A minibinder for the tryptophan-bearing face of MutT

A tryptophan sits on a strand of the target, the DNA mismatch repair protein MutT from Bacillota, in a site that also takes in a phenylalanine, a histidine-bearing loop and a helical stretch. This surface is approached here with a helical minibinder of 67 residues. Everything said about structure and binding comes from computational prediction, and none of it has been measured.

The target sequence, which may be one domain of the protein, is: MHMGYIEEIRSLTGSRPLILNSSAAIIKNKKDELLLVFRKDTNNWGLCGGYMELGETFEETMQREIREELHVASPCLKWCGIFSGAELYHEYPNGDQVYSVIALFEAEILEKDFKVDYEELSKFQYFPPNSLPAHMTQTTKLLLESYIP

The starting binder is: LKDLTAKDIFKSMSKEEKKLFGKNPDDFYEYFKRILKEKGVETDEKELYKQAVKLQAYYNKYFEESQ

Computed backbone of the complex, before any changes:
């Protein structure tokens, strides 16, 4: 059985608000452009990341999400901070409600280990920091405001 | 023009226009939205943005391969 923690806890709680822990990563190329991931379910861009599973540290969560989304093992992570509070509220289309607690990292990934394939540009893109899409998750907007002065 | 789509607009754009908007899918989206509104074509904004992302990705793939 491969039901993750999030699926299991939702089966028990329904749509009631939950506090969930997550990790997100700032990933830059040599041109200082930010990697964003297109989220089809919310139809917008966001940082690479996801929710913590049972028994994980924030670092282990970030390592797992980078491995799963980008197929990169063992990225070098630098802790940037932790974010919480009312502004990290999100309601999903299915009615699920979350207040996120998010550990933000910088992740160093070598070009030999990851390059955006041209067929994947609708899924991943690097954006210049002065030309970020307005169609971003609210969480990503808040994290980037703290990161990019 | 009543059946005008984002793909039709994209095909009609010059290389210079595509280059101007190619760095950010938002630029294609806003351009498509404006043209469709001017022609009286109703659009689903969420679907239009998805199309803008795909077309902008296609442009970037084509431009980089055809240098």
């Amino acid at each position: 059985m491969h039901m993750g923690y999030i699926e299991e806890i939702r089966s028990l709680t329904g749509s009631r608000p939950l506090i969930l822990n997550s990790s997100a990563a700032i990933i830059k190329n040599k041109k200082d452009e930010l990697l964003l991931v297109f989220r089809k379910d919310t139809n917008n861009w966001g940082l690479c990341g996801g929710y913590m599973e049972l028994g994980e540290t924030f670092e282990e969560t970030m390592q797992r999400e980078i491995r799963e989304e980008l197929h990169v093992a063992s990225p070098c992570l630098k802790w940037c901070g932790i974010f919480s509070g009312a502004e990290l509220y999100h309601e999903y289309p299915n009615g699920d409600q979350v207040y996120s607690v998010i550990a933000l990292f910088e992740a160093e990934i070598l070009e030999k280990d990851f390059k955006v394939d041209y067929e994947e540009l609708s899924k991943f893109q690097y954006f210049p920091p002065n030309s970020l899409p307005a169609h971003m998750t609210q969480t990503t907007k808040l994290l980037l405001e703290s990161y990019i002065p | 023009l009543k059946d005008l789509t984002a793909k039709d607009i994209f095909k009609s754009m010059s290389k210079e226009e595509k280059k101007l908007f190619g760095k950010n899918p938002d630029d294609f989206y806003e351009y498509f939205k404006r043209i469709l509104k001017e022609k009286g074509v109703e659009t689903d904004e969420k679907e239009l943005y998805k199309q803008a992302v795909k077309l902008q990705a296609y442009y970037n793939k084509y431009f980089e391969e055809s240098q």

In the starting model, the binder's third helix lies against target W45, F127 and the loop from P133 to H135. Its fourth helix runs from target N43, across F38 and W45, to the helical residues between Y118 and S122. Each trial alters the baseline, meaning the best design so far, and is compared with it.

With K15->P and N60->M installed, the design is predicted to be a superior binder. Binder position 15, in the second helix, has no lasting contact with the target as either residue. In the fourth helix, N60 only grazes target L121 and Q125, whereas methionine settles against L121, a natural partner for a flexible nonpolar chain. Elsewhere, binder Y49 gains packing against target W45, and binder D26 loses its hydrogen bond to target H135. The methionine offers the more visible explanation, but the credit cannot be divided. Both changes enter the baseline.

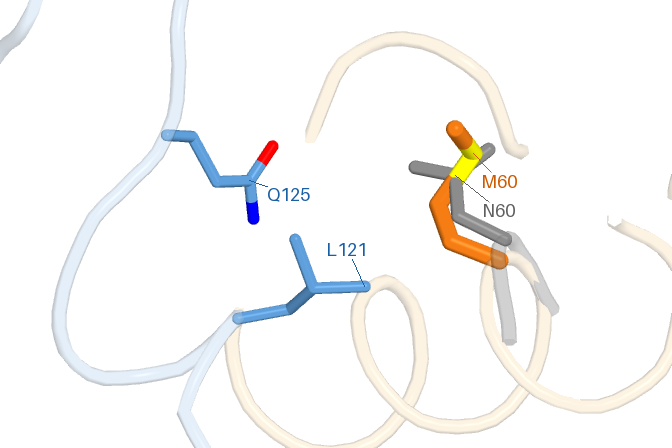
N60->M beside target L121 and Q125, with the old side chain in gray, the new one in orange and target residues in blue. These views use one predicted model apiece and draw its polar contacts as dashes; the text counts only contacts that most of the models share.

On the matter of K50->G, predicted binding improves. The lysine, in the fourth helix, rests against target F38 and N43, while glycine scarcely reaches either. Since less contact accompanies a better result, the side chain may have been crowding a place where the helix comes close to the target. The glycine is carried forward.

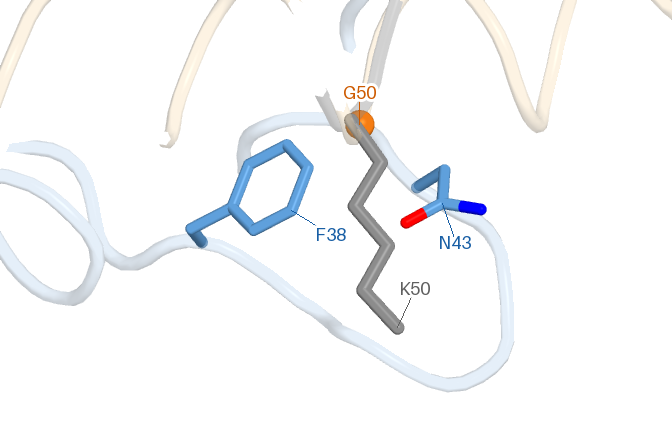
K50->G beside target F38 and N43.

The variant with N24->L and K46->L is expected to bind far less strongly than the baseline. Binder N24, in the loop before the third helix, brushes target S131, and K46 in the fourth helix makes a hydrogen bond through its backbone to target N43. With the leucines, no reliable bound arrangement emerges. Both changes replace a polar side chain with a greasy one, and this trial cannot separate their effects. The baseline is retained.

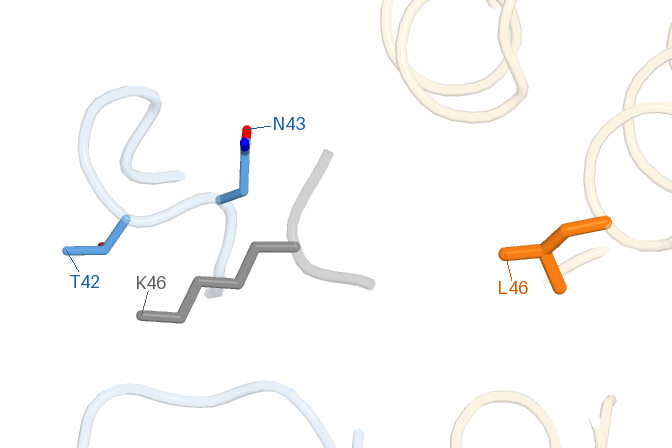
K46->L, superimposed on the baseline pose, with target T42 and N43.

For the Y29->F variant, the interface is predicted to bind about as well as before. Tyrosine and phenylalanine at this position in the third helix both lie against target H135. The ring therefore seems to supply the contact, with little help from the hydroxyl. The baseline keeps its tyrosine.

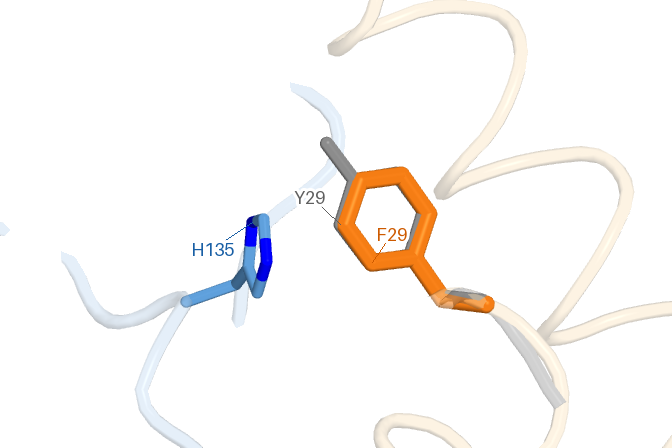
Y29->F beside target H135.

Relative to the baseline, V41->I and E64->A make a better predicted binder. Both are loop positions, and neither holds a persistent contact with the target in the baseline or the variant, although E64 lay against target Y118 in the starting model. The contacts do not explain the gain, and it cannot be assigned to either change. Both are carried forward.

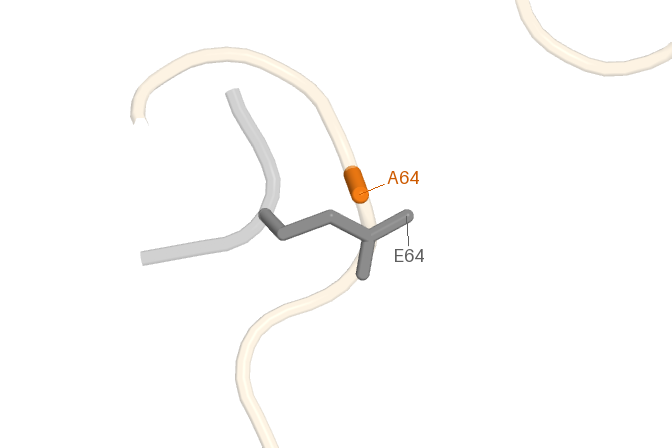
E64->A, with no target residue near enough to be drawn.

With K46->S and Y49->H installed, the design is predicted to be a far inferior binder. In the baseline, Y49 projects from the fourth helix to meet target F38, W45 and H135 and hydrogen bonds to W45, while the backbone of K46 bonds to target N43. The variant cannot be placed on the target with confidence. A smaller, more polar ring may fill the tyrosine's space poorly, but the serine could also contribute. Neither change is kept.

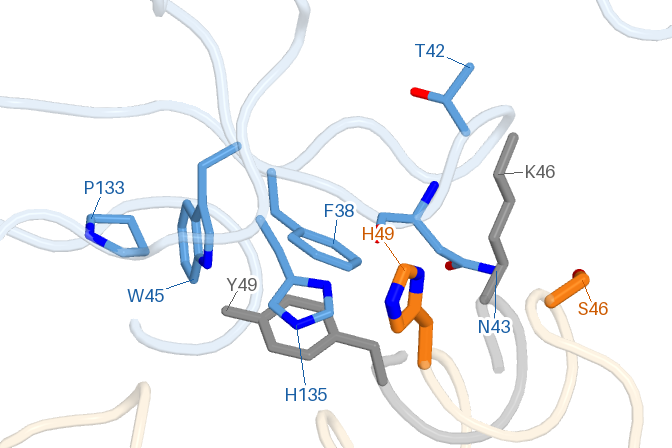
Y49->H and K46->S, superimposed on the baseline pose, with target F38, T42, N43, W45, P133 and H135.

On the matter of Y49->W, predicted binding suffers severely. The tyrosine's contacts with target F38, W45 and H135 give way to a complex with no dependable geometry. Tryptophan is aromatic too, but it is bulkier and has no hydroxyl, which suggests that the site requires a particular shape and hydrogen-bonding geometry. The tyrosine stays.

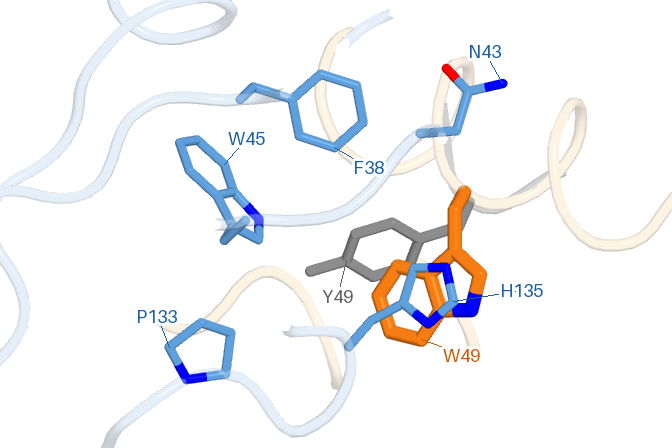
Y49->W among target F38, N43, W45, P133 and H135.

The Y49->R variant is computed to bind far less strongly than the baseline. Again the model finds no settled position for the binder. Arginine can stack on rings and donate hydrogen bonds, but its flexible, charged chain is probably a poor substitute for a rigid phenol among target F38, W45 and H135. The change is discarded.

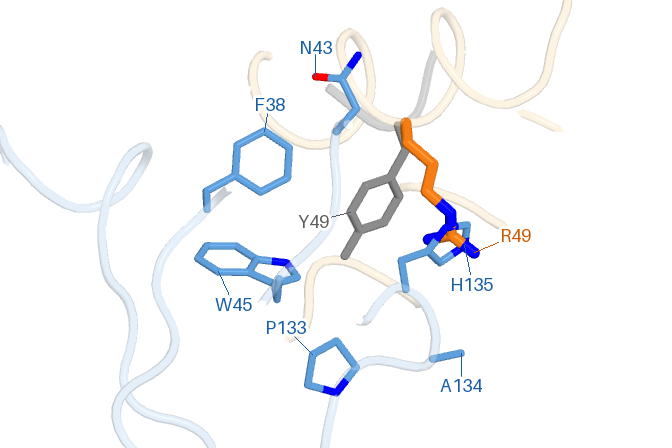
Y49->R, superimposed on the baseline pose, with target F38, N43, W45 and P133 to H135.

For the D26->Y variant, the interface is predicted to bind much worse. The aspartate, in the third helix, lies against target P133 and hydrogen bonds to the backbone of A134. With tyrosine, the binder's placement becomes uncertain. A short carboxylate is well suited to accepting a bond from a loop backbone, and a large ring presumably cannot do so in the same space. The aspartate is retained.

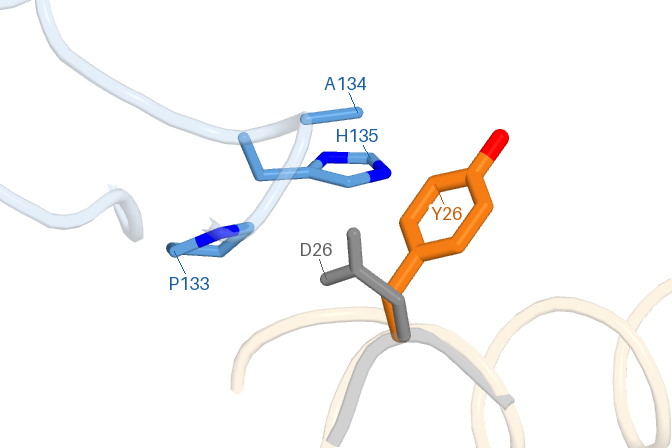
D26->Y, superimposed on the baseline pose, with target P133, A134 and H135.

Relative to the baseline, Q56->F makes a poorer predicted binder. The glutamine, in the fourth helix, hydrogen bonds to target Q125. Phenylalanine only leans against that residue, and binder P25 now meets it too. The added packing apparently fails to compensate for the lost bond to a polar partner, and the baseline stands.

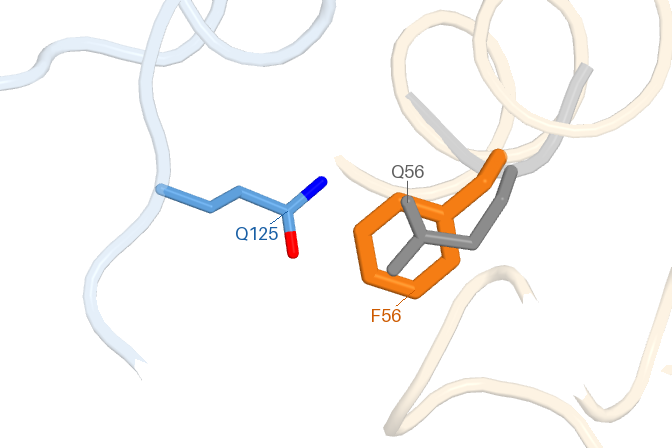
Q56->F beside target Q125.

With V53->G and Q56->S installed, the design is expected to be a far inferior binder. Binder V53 normally sits against target F38 and W45, one helical turn from Y49, and Q56 bonds to target Q125. No trustworthy complex is obtained for the variant. Glycine removes nonpolar bulk and may loosen the helix, while serine may be too short to reach Q125. Either could account for the loss, and neither is kept.

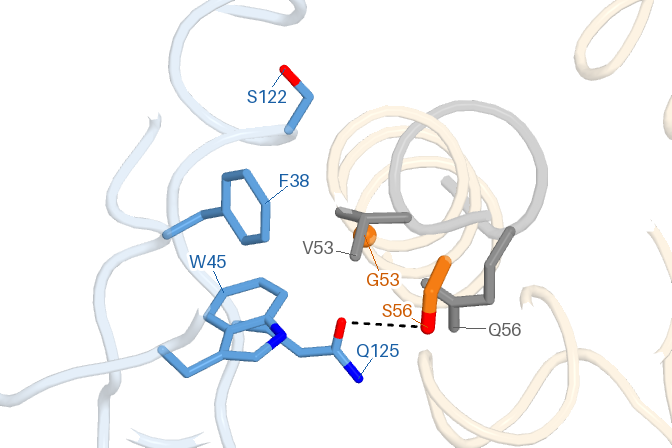
V53->G and Q56->S with target F38, W45, S122 and Q125.

On the matter of F63->Y, predicted binding is essentially unaffected. Neither ring, at the end of the fourth helix, keeps in touch with the target, so the added hydroxyl has no evident partner there. The phenylalanine remains.

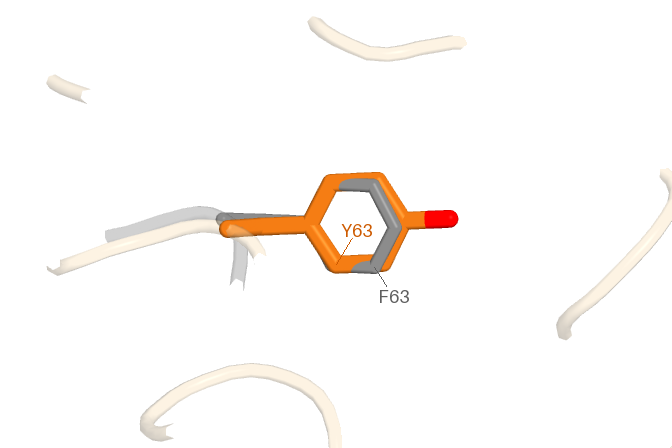
F63->Y, with no target residue near enough to be drawn.

The variant carrying N24->L alone is predicted to bind far less strongly than the baseline. Asparagine has only a glancing contact with target S131, yet leucine leaves the binder without a credible placement. This change could thus explain the earlier loss with K46->L, whose own effect remains unknown. The slight contact does not account for so large an effect. Asparagine often caps the start of a helix, and it may do so here, positioning binder P25 and D26. It stays in the baseline.

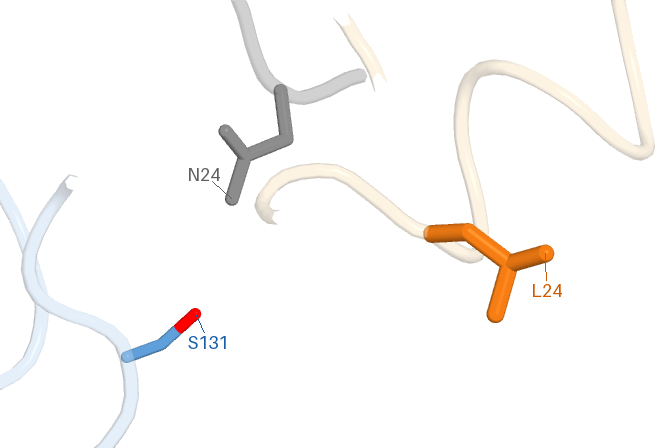
N24->L, superimposed on the baseline pose, with target S131.

For the variant with E47->S and A57->P, the interface is modelled as binding much worse. Binder position 47, in the fourth helix, skims target N43 as either residue. Further along, A57 fits against target L121 and S122, whereas proline meets Y118, E119 and L121. Binder K61 loses its packing against target Y118 and E119, and binder P25 gains contact with target W45. Proline may distort the helix and displace K61, although the serine cannot be excluded as a cause. Both changes are discarded.

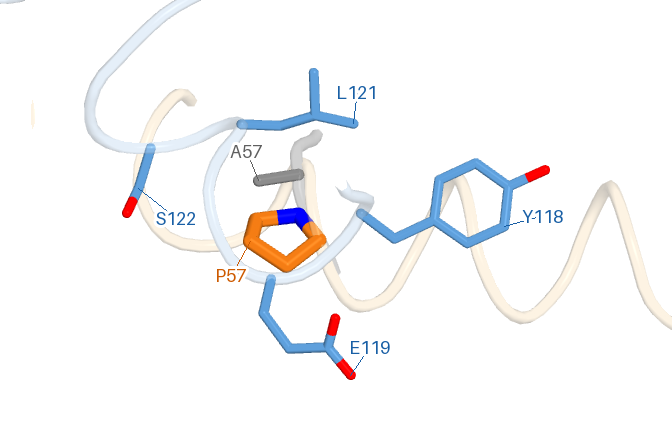
A57->P beside target Y118, E119, L121 and S122.

Relative to the baseline, E47->N makes a far poorer predicted binder. Both residues make only marginal contact with target N43. Binder N24 even gains hydrogen bonds to the backbone and side chain of target S131, and binder P25 gains packing against target W45, so the contacts leave the loss unexplained. Asparagine and serine both lack glutamate's charge and favor helices less, and either property may matter. The preceding loss therefore need not be due to proline alone. The glutamate is retained.

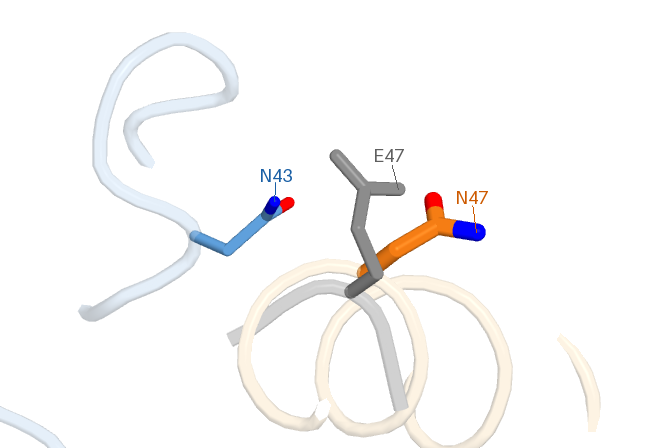
E47->N beside target N43.

With Y29->F and G50->A installed, the design is predicted to be an inferior binder. Phenylalanine preserves the contact with target H135, while alanine presses on target F38 and N43, which glycine hardly meets. Because Y29->F was about neutral on an earlier baseline, the alanine is the likelier cause. Together with the lysine result, this suggests that even a methyl group crowds position 50. The baseline is unchanged.

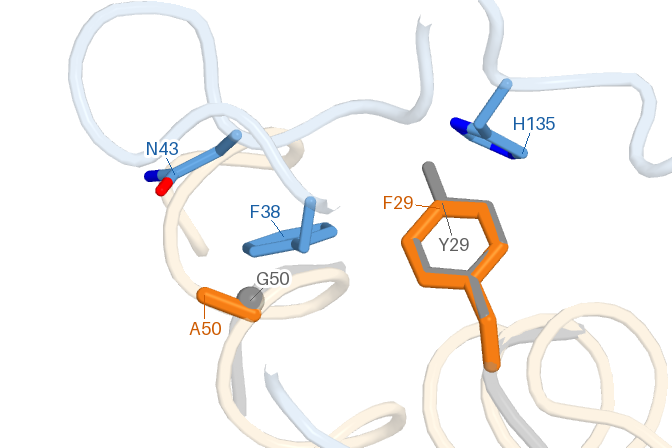
G50->A and Y29->F with target F38, N43 and H135.

On the matter of N24->T and Y49->F, predicted binding suffers severely. Threonine gives up the faint contact with target S131. Phenylalanine still lies among target F38, W45 and H135 but cannot hydrogen bond to W45, and binder A64 gains contact with target Y118. The missing hydroxyl is a plausible cause, but position 24 has also proved sensitive, and threonine's ability to cap helices leaves its role unclear. Neither change is kept.

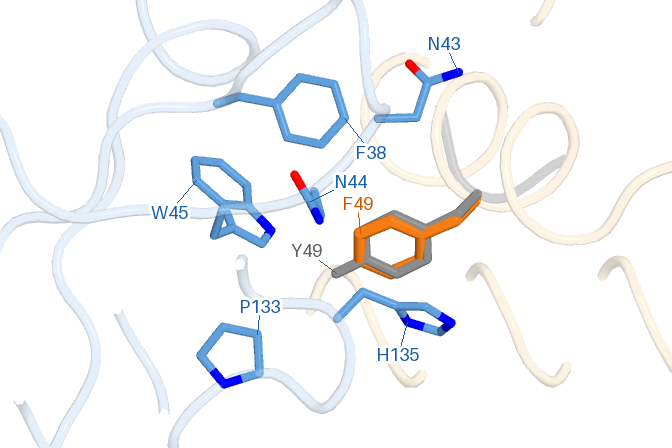
Y49->F among target F38, N43, N44, W45, P133 and H135.

The best design overall carries K15->P, V41->I, K50->G, N60->M and E64->A. It is predicted to bind far better than the starting design, and its interface is modelled with confidence.

Its sequence is: LKDLTAKDIFKSMSPEEKKLFGKNPDDFYEYFKRILKEKGIETDEKELYGQAVKLQAYYMKYFAESQ

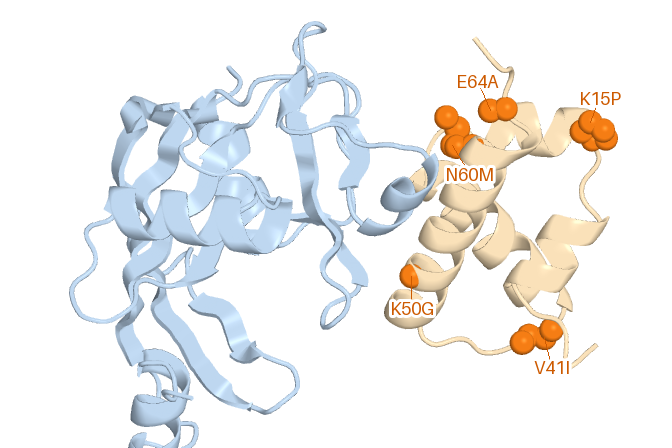
The final complex, with the target in pale blue, the binder in pale orange and side chains that differ from the start as orange spheres.

For this target, the predictions favor an interface centered on a tyrosine at binder position 49, set among target F38, W45 and H135 and hydrogen bonded to W45. Nonpolar V53 lies beside it, and glycine at 50 appears to leave room for target F38 and N43, the latter also bonding to the backbone of binder K46. On one flank, they favor a short hydrogen bond acceptor, D26, against the target backbone at A134 and an aromatic ring at 29 against target H135, with binder P25 resting on target F127. On the other, the favored design pairs Q56 with target Q125, places small A57 and nonpolar M60 against target L121, and forms a salt bridge from K61 to target E119, though positions 57, 60 and 61 are never tested alone.

The predictions argue against replacing Y49, putting large rings at 26 or 56, or adding a side chain at 50, and more tentatively against glycine at 53 or proline at 57. They also favor keeping binder N24 and E47, which matter much more than their slight contacts with the target would suggest.